# Side-chain changes in a minibinder against a cupin

The binder covered two neighbouring parts of its target, a cupin: a β-strand with an open backbone edge and hydrophobic side chains, and a stretch of helix and loop near the C-terminus, where charged and nonpolar residues mingled.

Target sequence: MHGYIQNLQQASVMNTDFRRVLYTGKYSQLLLVSLKPGEETGFIVHMQDQFLGVDKGMGHIIINGVTTEVETGYAIIVPAGVNHNLINTGKFDLKVHSVYSPPNHLDGTVCHLRVYADVTERLFDGVTTE

Starting sequence of the 72-residue binder: SPDDPNQEVEIVEVDGYTIRIVYNKDTHNLYIIIKGPPYEVLKANPETARKIDEVLERAIREAEERARRAAQ

A model of the two together, with the target as the first chain:
């Protein structure tokens, strides 16, 4: 096993895909998110804990109806089962890395556009990167 | 239609919102997406928000019960 060892800040800033899975371990899944100005993830519930780190930009995170402003350098933890929505309120793309614990999406998933993310993606099936 | 034979999908419509509930029978993962009018519209309509919350609470409860039974 080799793991994942990369410049995450650089990968996140350069990413243009709405969602891109980078590495799927047994207990953790690393991915990138990019939101265009005014775009949002939509209200989502999942049974994983989710960490999000804001790599570049600004936005709002809504957790159980409570809105908090976030920007480059912020950390967000969304507990399992909690309804949340991330919204890009800035003028440029919002770049975020995220970790699900345990994995949420299929390994190797890349969704280029927000509009297709929720109807075309499959949930994690137990197959890890390594 | 879903292509994964282990994924169950339920769709619930609430006042212009579509709630897509995805459950994986093998991993017991639950994923729920709510699509519809912008958040500003939902904020102005607490009865719609309450109805959506009821759907979410039911879906979470059912998934947890199924996962618990599978672990026994």
């Amino acid at each position: 096993m080799h793991g994942y060892i990369q410049n995450l800040q650089q990968a996140s800033v350069m990413n243009t895909d709405f969602r891109r899975v980078l590495y799927t371990g047994k207990y953790s899944q690393l991915l990138l998110v990019s939101l265009k100005p005014g775009e949002e993830t939509g209200f989502i519930v999942h049974m994983q804990d989710q960490f999000l780190g804001v790599d570049k930009g600004m936005g709002h995170i809504i957790i159980n109806g409570v809105t908090t402003e976030v920007e480059t350098g912020y950390a967000i933890i969304v507990p399992a089962g909690v309804n949340h929505n991330l919204i890009n309120t800035g003028k440029f793309d919002l770049k975020v890395h995220s970790v699900y614990s345990p994995p949420n999406h299929l390994d190797g998933t890349v969704c280029h556009l927000r509009v297709y993310a929720d109807v075309t993606e499959r949930l994690f099936d137990g197959v890890t990167t390594e | 239609s879903p292509d994964d034979p282990n994924q169950e999908v339920e769709i619930v419509e609430v006042d212009g919102y579509t709630i897509r509930i995805v459950y994986n029978k093998d991993t017991h993962n639950l994923y729920i997406i709510i699509k519809g009018p912008p958040y500003e519209v939902l904020k102005a309509n607490p009865e719609t928000a309450r109805k959506i919350d009821e759907v979410l609470e039911r879906a979470i409860r059912e998934a947890e019960e199924r996962a618990r039974r599978a672990a026994q």

At the start, the binder's third strand paired with the target, I32 and I34 making backbone hydrogen bonds to target V45 and F43, respectively. The binder's two helices lay against the side chains of this region, while its sheet reached across to target D118 and L123.

Every structure and every effect on binding described here came from computation, with no experimental measurement. Each step was made from, and compared with, the best design up to that point, called the parent sequence.

1. With V22→L, the binder was predicted to bind the target more avidly. Valine, on the second strand, had packed against target L123, and the longer leucine reached target E121 as well. Binder Q7 and N29 gained hydrogen bonds to the target backbone, although binder K35 lost its salt bridge with target D118. A closer fit to the C-terminal loop plausibly outweighed that loss, and L22 was kept.

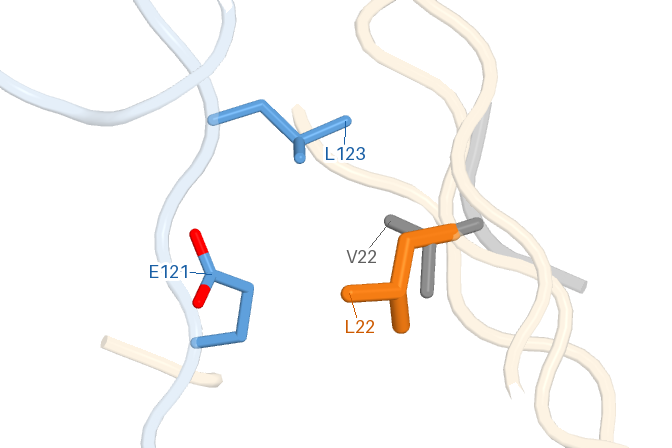
V22→L beside target E121 and L123, with the old side chain in gray, the new one in orange and target residues in blue. Throughout, dashed lines are the polar contacts of just the one model drawn; the text goes by what most predictions agree on, which may be fewer bonds.

2. Taken alone, Y31→M was expected to give tighter binding than the parent sequence. Methionine, on the third strand, preserved the packing against target I44, H105, E121 and L123, but gave up contact with target H46 and N104 and a hydrogen bond to target R19. A flexible nonpolar chain may have fitted this site more comfortably than a rigid ring, despite touching less of it. M31 was carried forward.

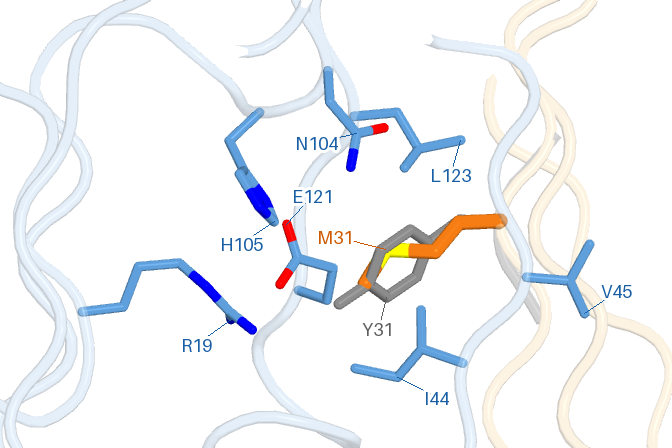
Y31→M among target R19, I44, N104, H105, E121 and L123.

3. Once D3→Y was introduced, the modelled binding became neither tighter nor weaker. Aspartate, in the binder's N-terminal loop, had only grazed target R122, and tyrosine did no more. The position seemed too peripheral for its charge or size to matter, and D3 stayed.

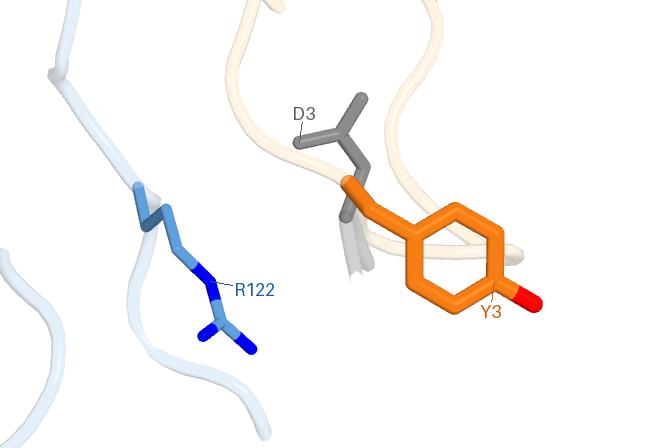
D3→Y near target R122.

4. Relative to the parent sequence, M31→Q was predicted to bind worse. Glutamine formed a hydrogen bond to target N104 and still lay against target E121 and L123, but it lost target I44 and H105. Because the two side chains are similar in length, the comparison suggested that this site valued nonpolar packing above an added polar bond. M31 was retained.

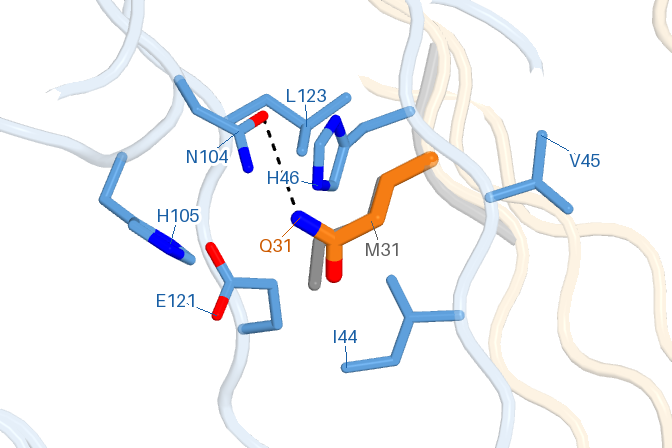
M31→Q with target I44, N104, H105, E121 and L123.

5. With N29→Y, the binder was expected to hold the target less avidly. Asparagine, on the third strand, had hydrogen-bonded to target Q48 and to both the side chain and backbone of target N104, while resting on target L123. Tyrosine traded all this for packing against target P102 and F124. Even with new contacts elsewhere, the ring apparently could not replace the small amide's bonds, and it was discarded.

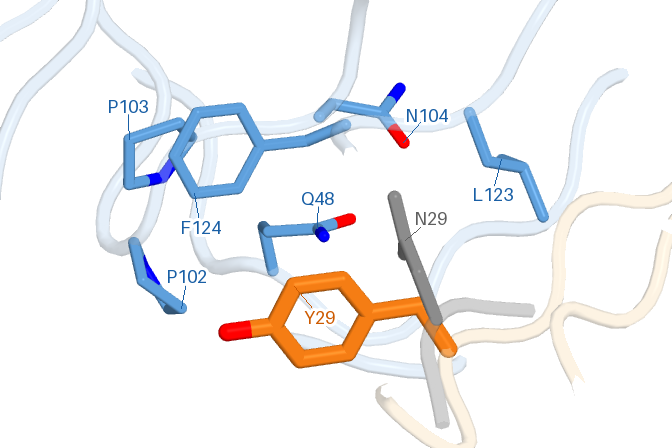
N29→Y among target Q48, P102, N104, L123 and F124.

6. Taken as a pair, M31→F/I34→L gave far weaker computed binding than the parent sequence. On the third strand, phenylalanine kept methionine's partners and added target H46 and N104, while leucine preserved the backbone bond and packing with target F43. Binder R20 lost touch with target V119, but the contacts hardly explained so large a drop. Crowding by the ring or loss of a strand-favoring β-branched residue could have contributed, and neither mutation was kept.

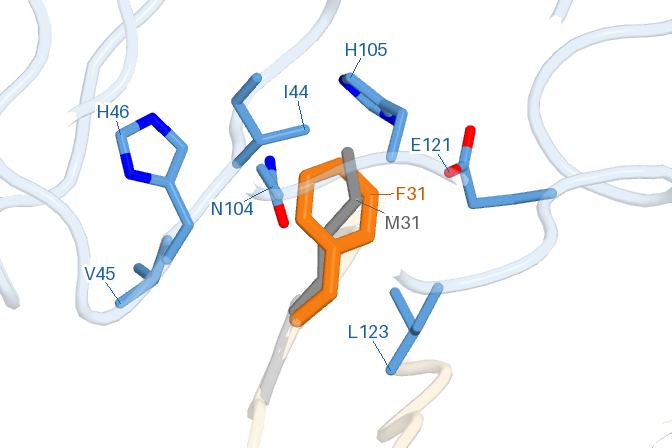
M31→F among target I44, H46, N104, H105, E121 and L123.

7. Once Q7→Y was introduced, the design became a much weaker binder in the prediction. From the first strand, glutamine had hydrogen-bonded to the backbone of target E121 and L123, whereas tyrosine merely leaned on L123. An amide can donate and accept hydrogen bonds through separate atoms, which probably suited this exposed backbone. Q7 remained.

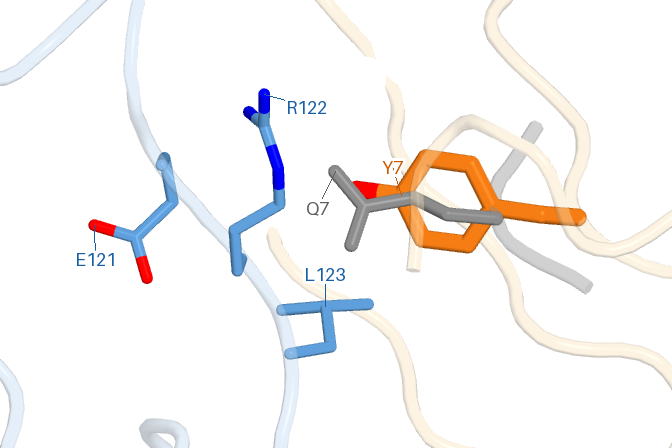
Q7→Y beside target E121, R122 and L123.

8. Relative to the parent sequence, L56→I was predicted to bind far better. Leucine, on the second helix, had made only glancing contact with target V45 and N83, and isoleucine settled against V45. Moving the branch nearer the backbone may have improved the hydrophobic fit beside the paired strands, although the change in contacts was modest for such a gain. I56 joined the parent sequence.

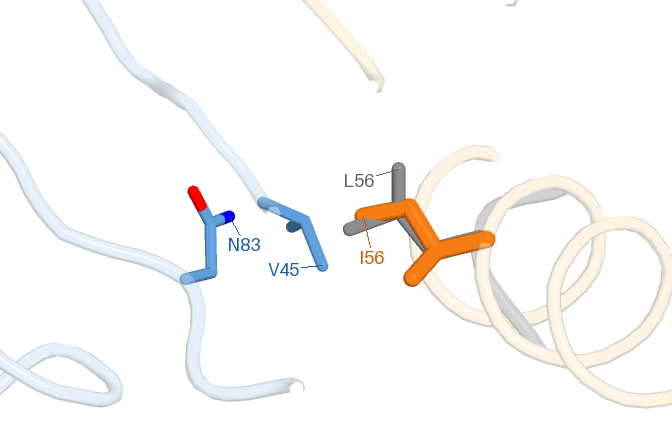
L56→I with target V45 and N83.

9. With D3→T, the binder was expected to bind much as before. Threonine made no lasting contact with the target, giving up aspartate's marginal approach to target R122. As with tyrosine in step 3, removing the charge from this loop position appeared to matter little. The parent sequence was left unchanged.

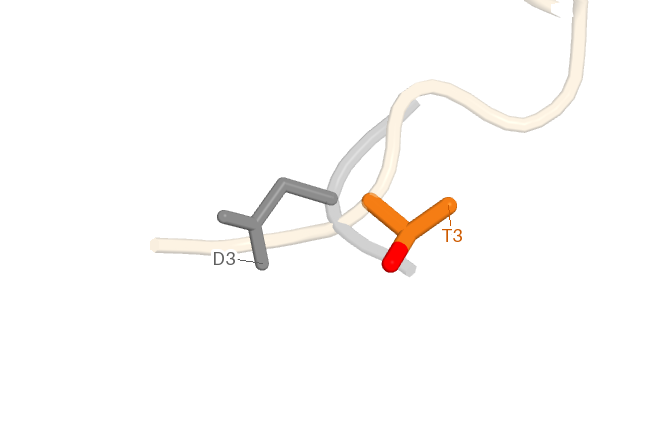
D3→T, with no target residue close enough to be drawn.

10. On its own, E64→W lowered the predicted affinity. Glutamate, on the second helix, had just brushed target M47, and tryptophan found no steady partner despite its large surface. Binder R20 also lost its packing on target V119. These small changes left the cause uncertain, but the extra bulk had bought no interface, and E64 was retained.

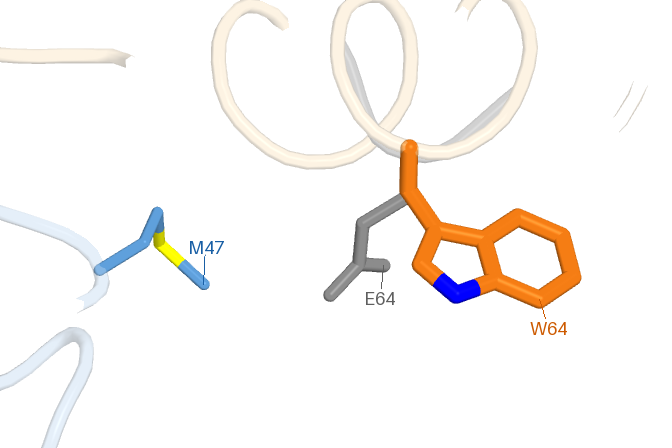
E64→W near target M47.

11. Once N24→Q was introduced, the computed affinity stayed about the same. Asparagine, on the second strand, had packed against target L123. Glutamine, one methylene longer, also reached target D125, and binder T27 gained contact with target F124. These additions seemed to contribute little, and the mutation was not adopted at this step.

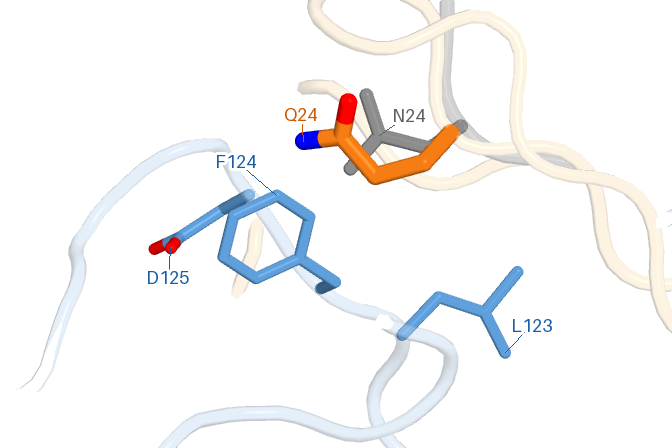
N24→Q alongside target L123, F124 and D125.

12. Compared with the parent sequence, Y39→S was expected to bind worse. Tyrosine, on the first helix, had covered target F43 and I62 and hydrogen-bonded to the backbone of target G65. Serine kept only the F43 contact. Gains elsewhere, including binder L42 against target F43, apparently did not compensate for removing a ring from this hydrophobic patch. The serine was rejected.

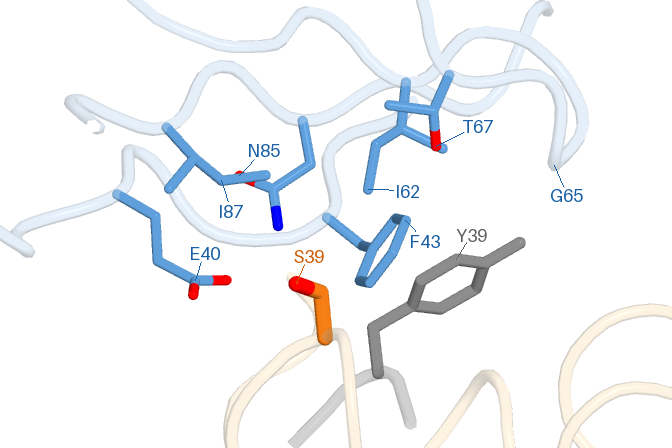
Y39→S with target F43, I62, G65 and their neighbours.

13. With Q7→E, the binder was predicted to bind far less avidly. Glutamate gained a salt bridge with target R122 and kept the bond to the backbone of target L123, but lost the one to target E121. Binder L22 and N24 also lost packing on target E121 and L123, respectively. A carboxylate cannot donate a hydrogen bond to a backbone carbonyl, which may explain why the new charge pair was a poor exchange. Q7 was kept.

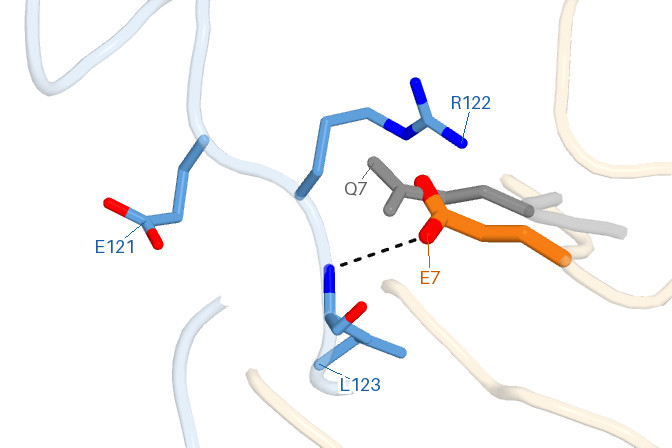
Q7→E beside target E121, R122 and L123.

14. Taken together, N24→Q/Y39→F gave tighter modelled binding than the parent sequence. Glutamine again spanned target L123 and D125. Phenylalanine kept the ring against target F43 and I62, and packed against target G65 in place of the hydroxyl's hydrogen bond. Since N24→Q alone had been neutral in step 11, the gain probably came from the more hydrophobic ring or from the combination. Both mutations were carried forward.

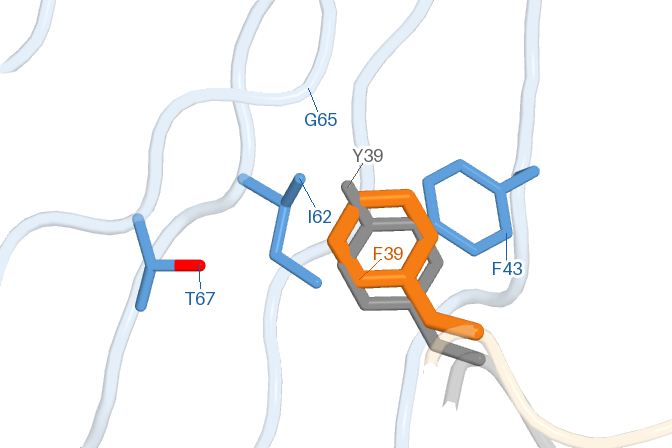
Y39→F with target F43, I62, G65 and T67.

15. Once Q24→R was introduced, the binder was predicted to be neither tighter nor weaker. Arginine still lay against target L123 and D125, but brought its positive charge near target R122. Binder N29 exchanged a hydrogen bond to target N104 for one to the backbone of target P103, and binder T27 lost its packing on target F124. The position seemed tolerant of different polar side chains, and Q24 stayed.

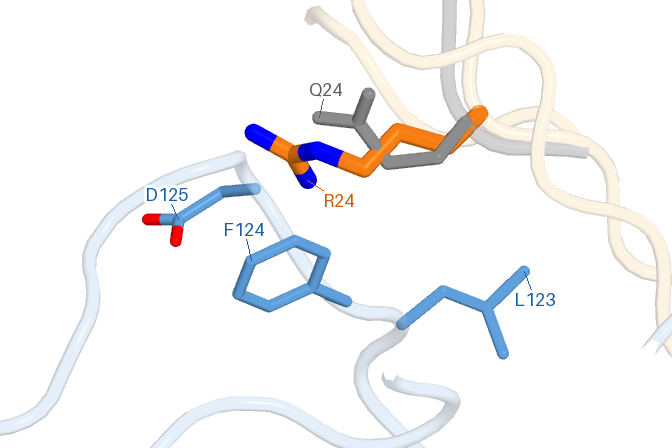
Q24→R alongside target L123, F124 and D125.

16. Relative to the parent sequence, D4→Y/I33→H was expected to bind about equally well. In the N-terminal loop, tyrosine packed against target R122, which aspartate had only skimmed. On the third strand, histidine replaced isoleucine's contact with target D118 by packing on target I44 and hydrogen-bonding to target E121. The two effects may each have been small or may have cancelled, and neither mutation was adopted.

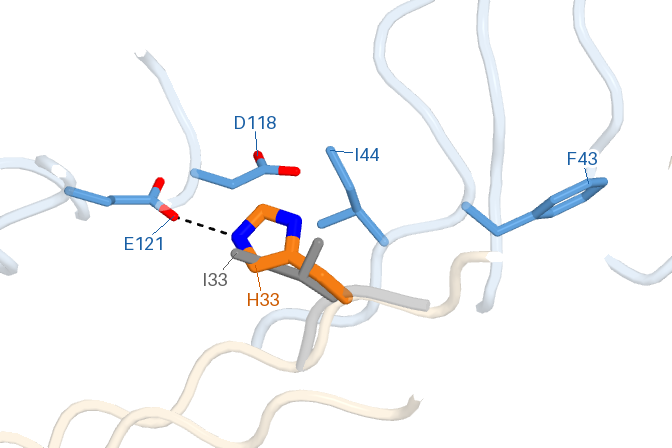
I33→H among target F43, I44, D118 and E121.

17. With Q7→E, now in the parent sequence carrying Q24 and F39, the predicted affinity fell again, though less steeply than in step 13. Glutamate once more held the backbone of target L123 and lost that of target E121, this time without a salt bridge. Binder M31 also slipped away from target I44 and H105. The repeated loss supported the need for a hydrogen-bond donor, and Q7 was retained.

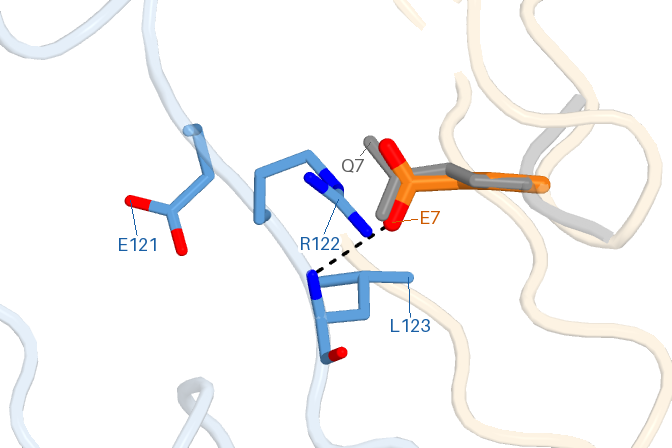
Q7→E with target E121, R122 and L123.

18. Taken alone, the L30→A variant was expected to bind about as tightly as the parent sequence. Alanine, on the third strand, still touched target M47, and binder A63 came into contact with the same methionine. That shared coverage may have made up for the smaller side chain. With no gain predicted, L30 remained.

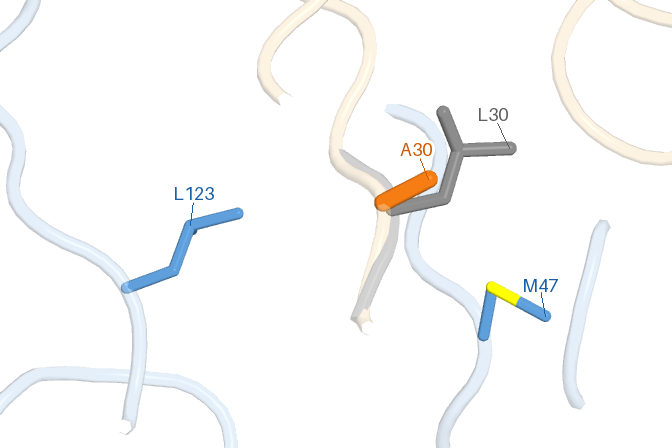
L30→A with target M47 and L123.

The best design was the one from step 14. It carried V22→L/N24→Q/Y31→M/Y39→F/L56→I, had a confidently modelled interface, and was predicted to bind far better than the starting design.

Final sequence: SPDDPNQEVEIVEVDGYTIRILYQKDTHNLMIIIKGPPFEVLKANPETARKIDEVIERAIREAEERARRAAQ

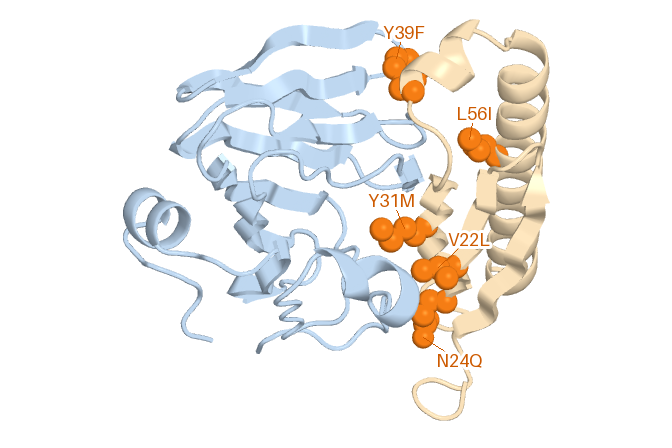
The whole final complex, with the target in pale blue, the binder in pale orange and the side chains that differ from the start as orange spheres.

For this target, the predictions favored a paired strand surrounded by well-fitted hydrophobic side chains. Binder I32 and I34 supplied the backbone bonds to target V45 and F43. Isoleucine at binder position 56 suited target V45, and an aromatic ring at position 39, phenylalanine in the best design, suited target F43 and I62. Toward target E121 and L123, the preferred residues were leucine at binder position 22 and flexible, nonpolar methionine at 31.

The predictions also favored two amides on the binder: Q7, bonded to the backbone of target E121 and L123, and N29, bonded to target Q48 and N104. Binder positions 3, 24 and 30 tolerated the replacements tried, as did 4 and 33 when changed together. The choices to avoid, by the same predictions, were tyrosine or glutamate at binder position 7, tyrosine at 29, tyrosine or glutamine at 31, serine at 39, tryptophan at 64, and the pair M31→F/I34→L. Overall, side-chain shape and matched hydrogen bonding appeared to matter more than added bulk or charge.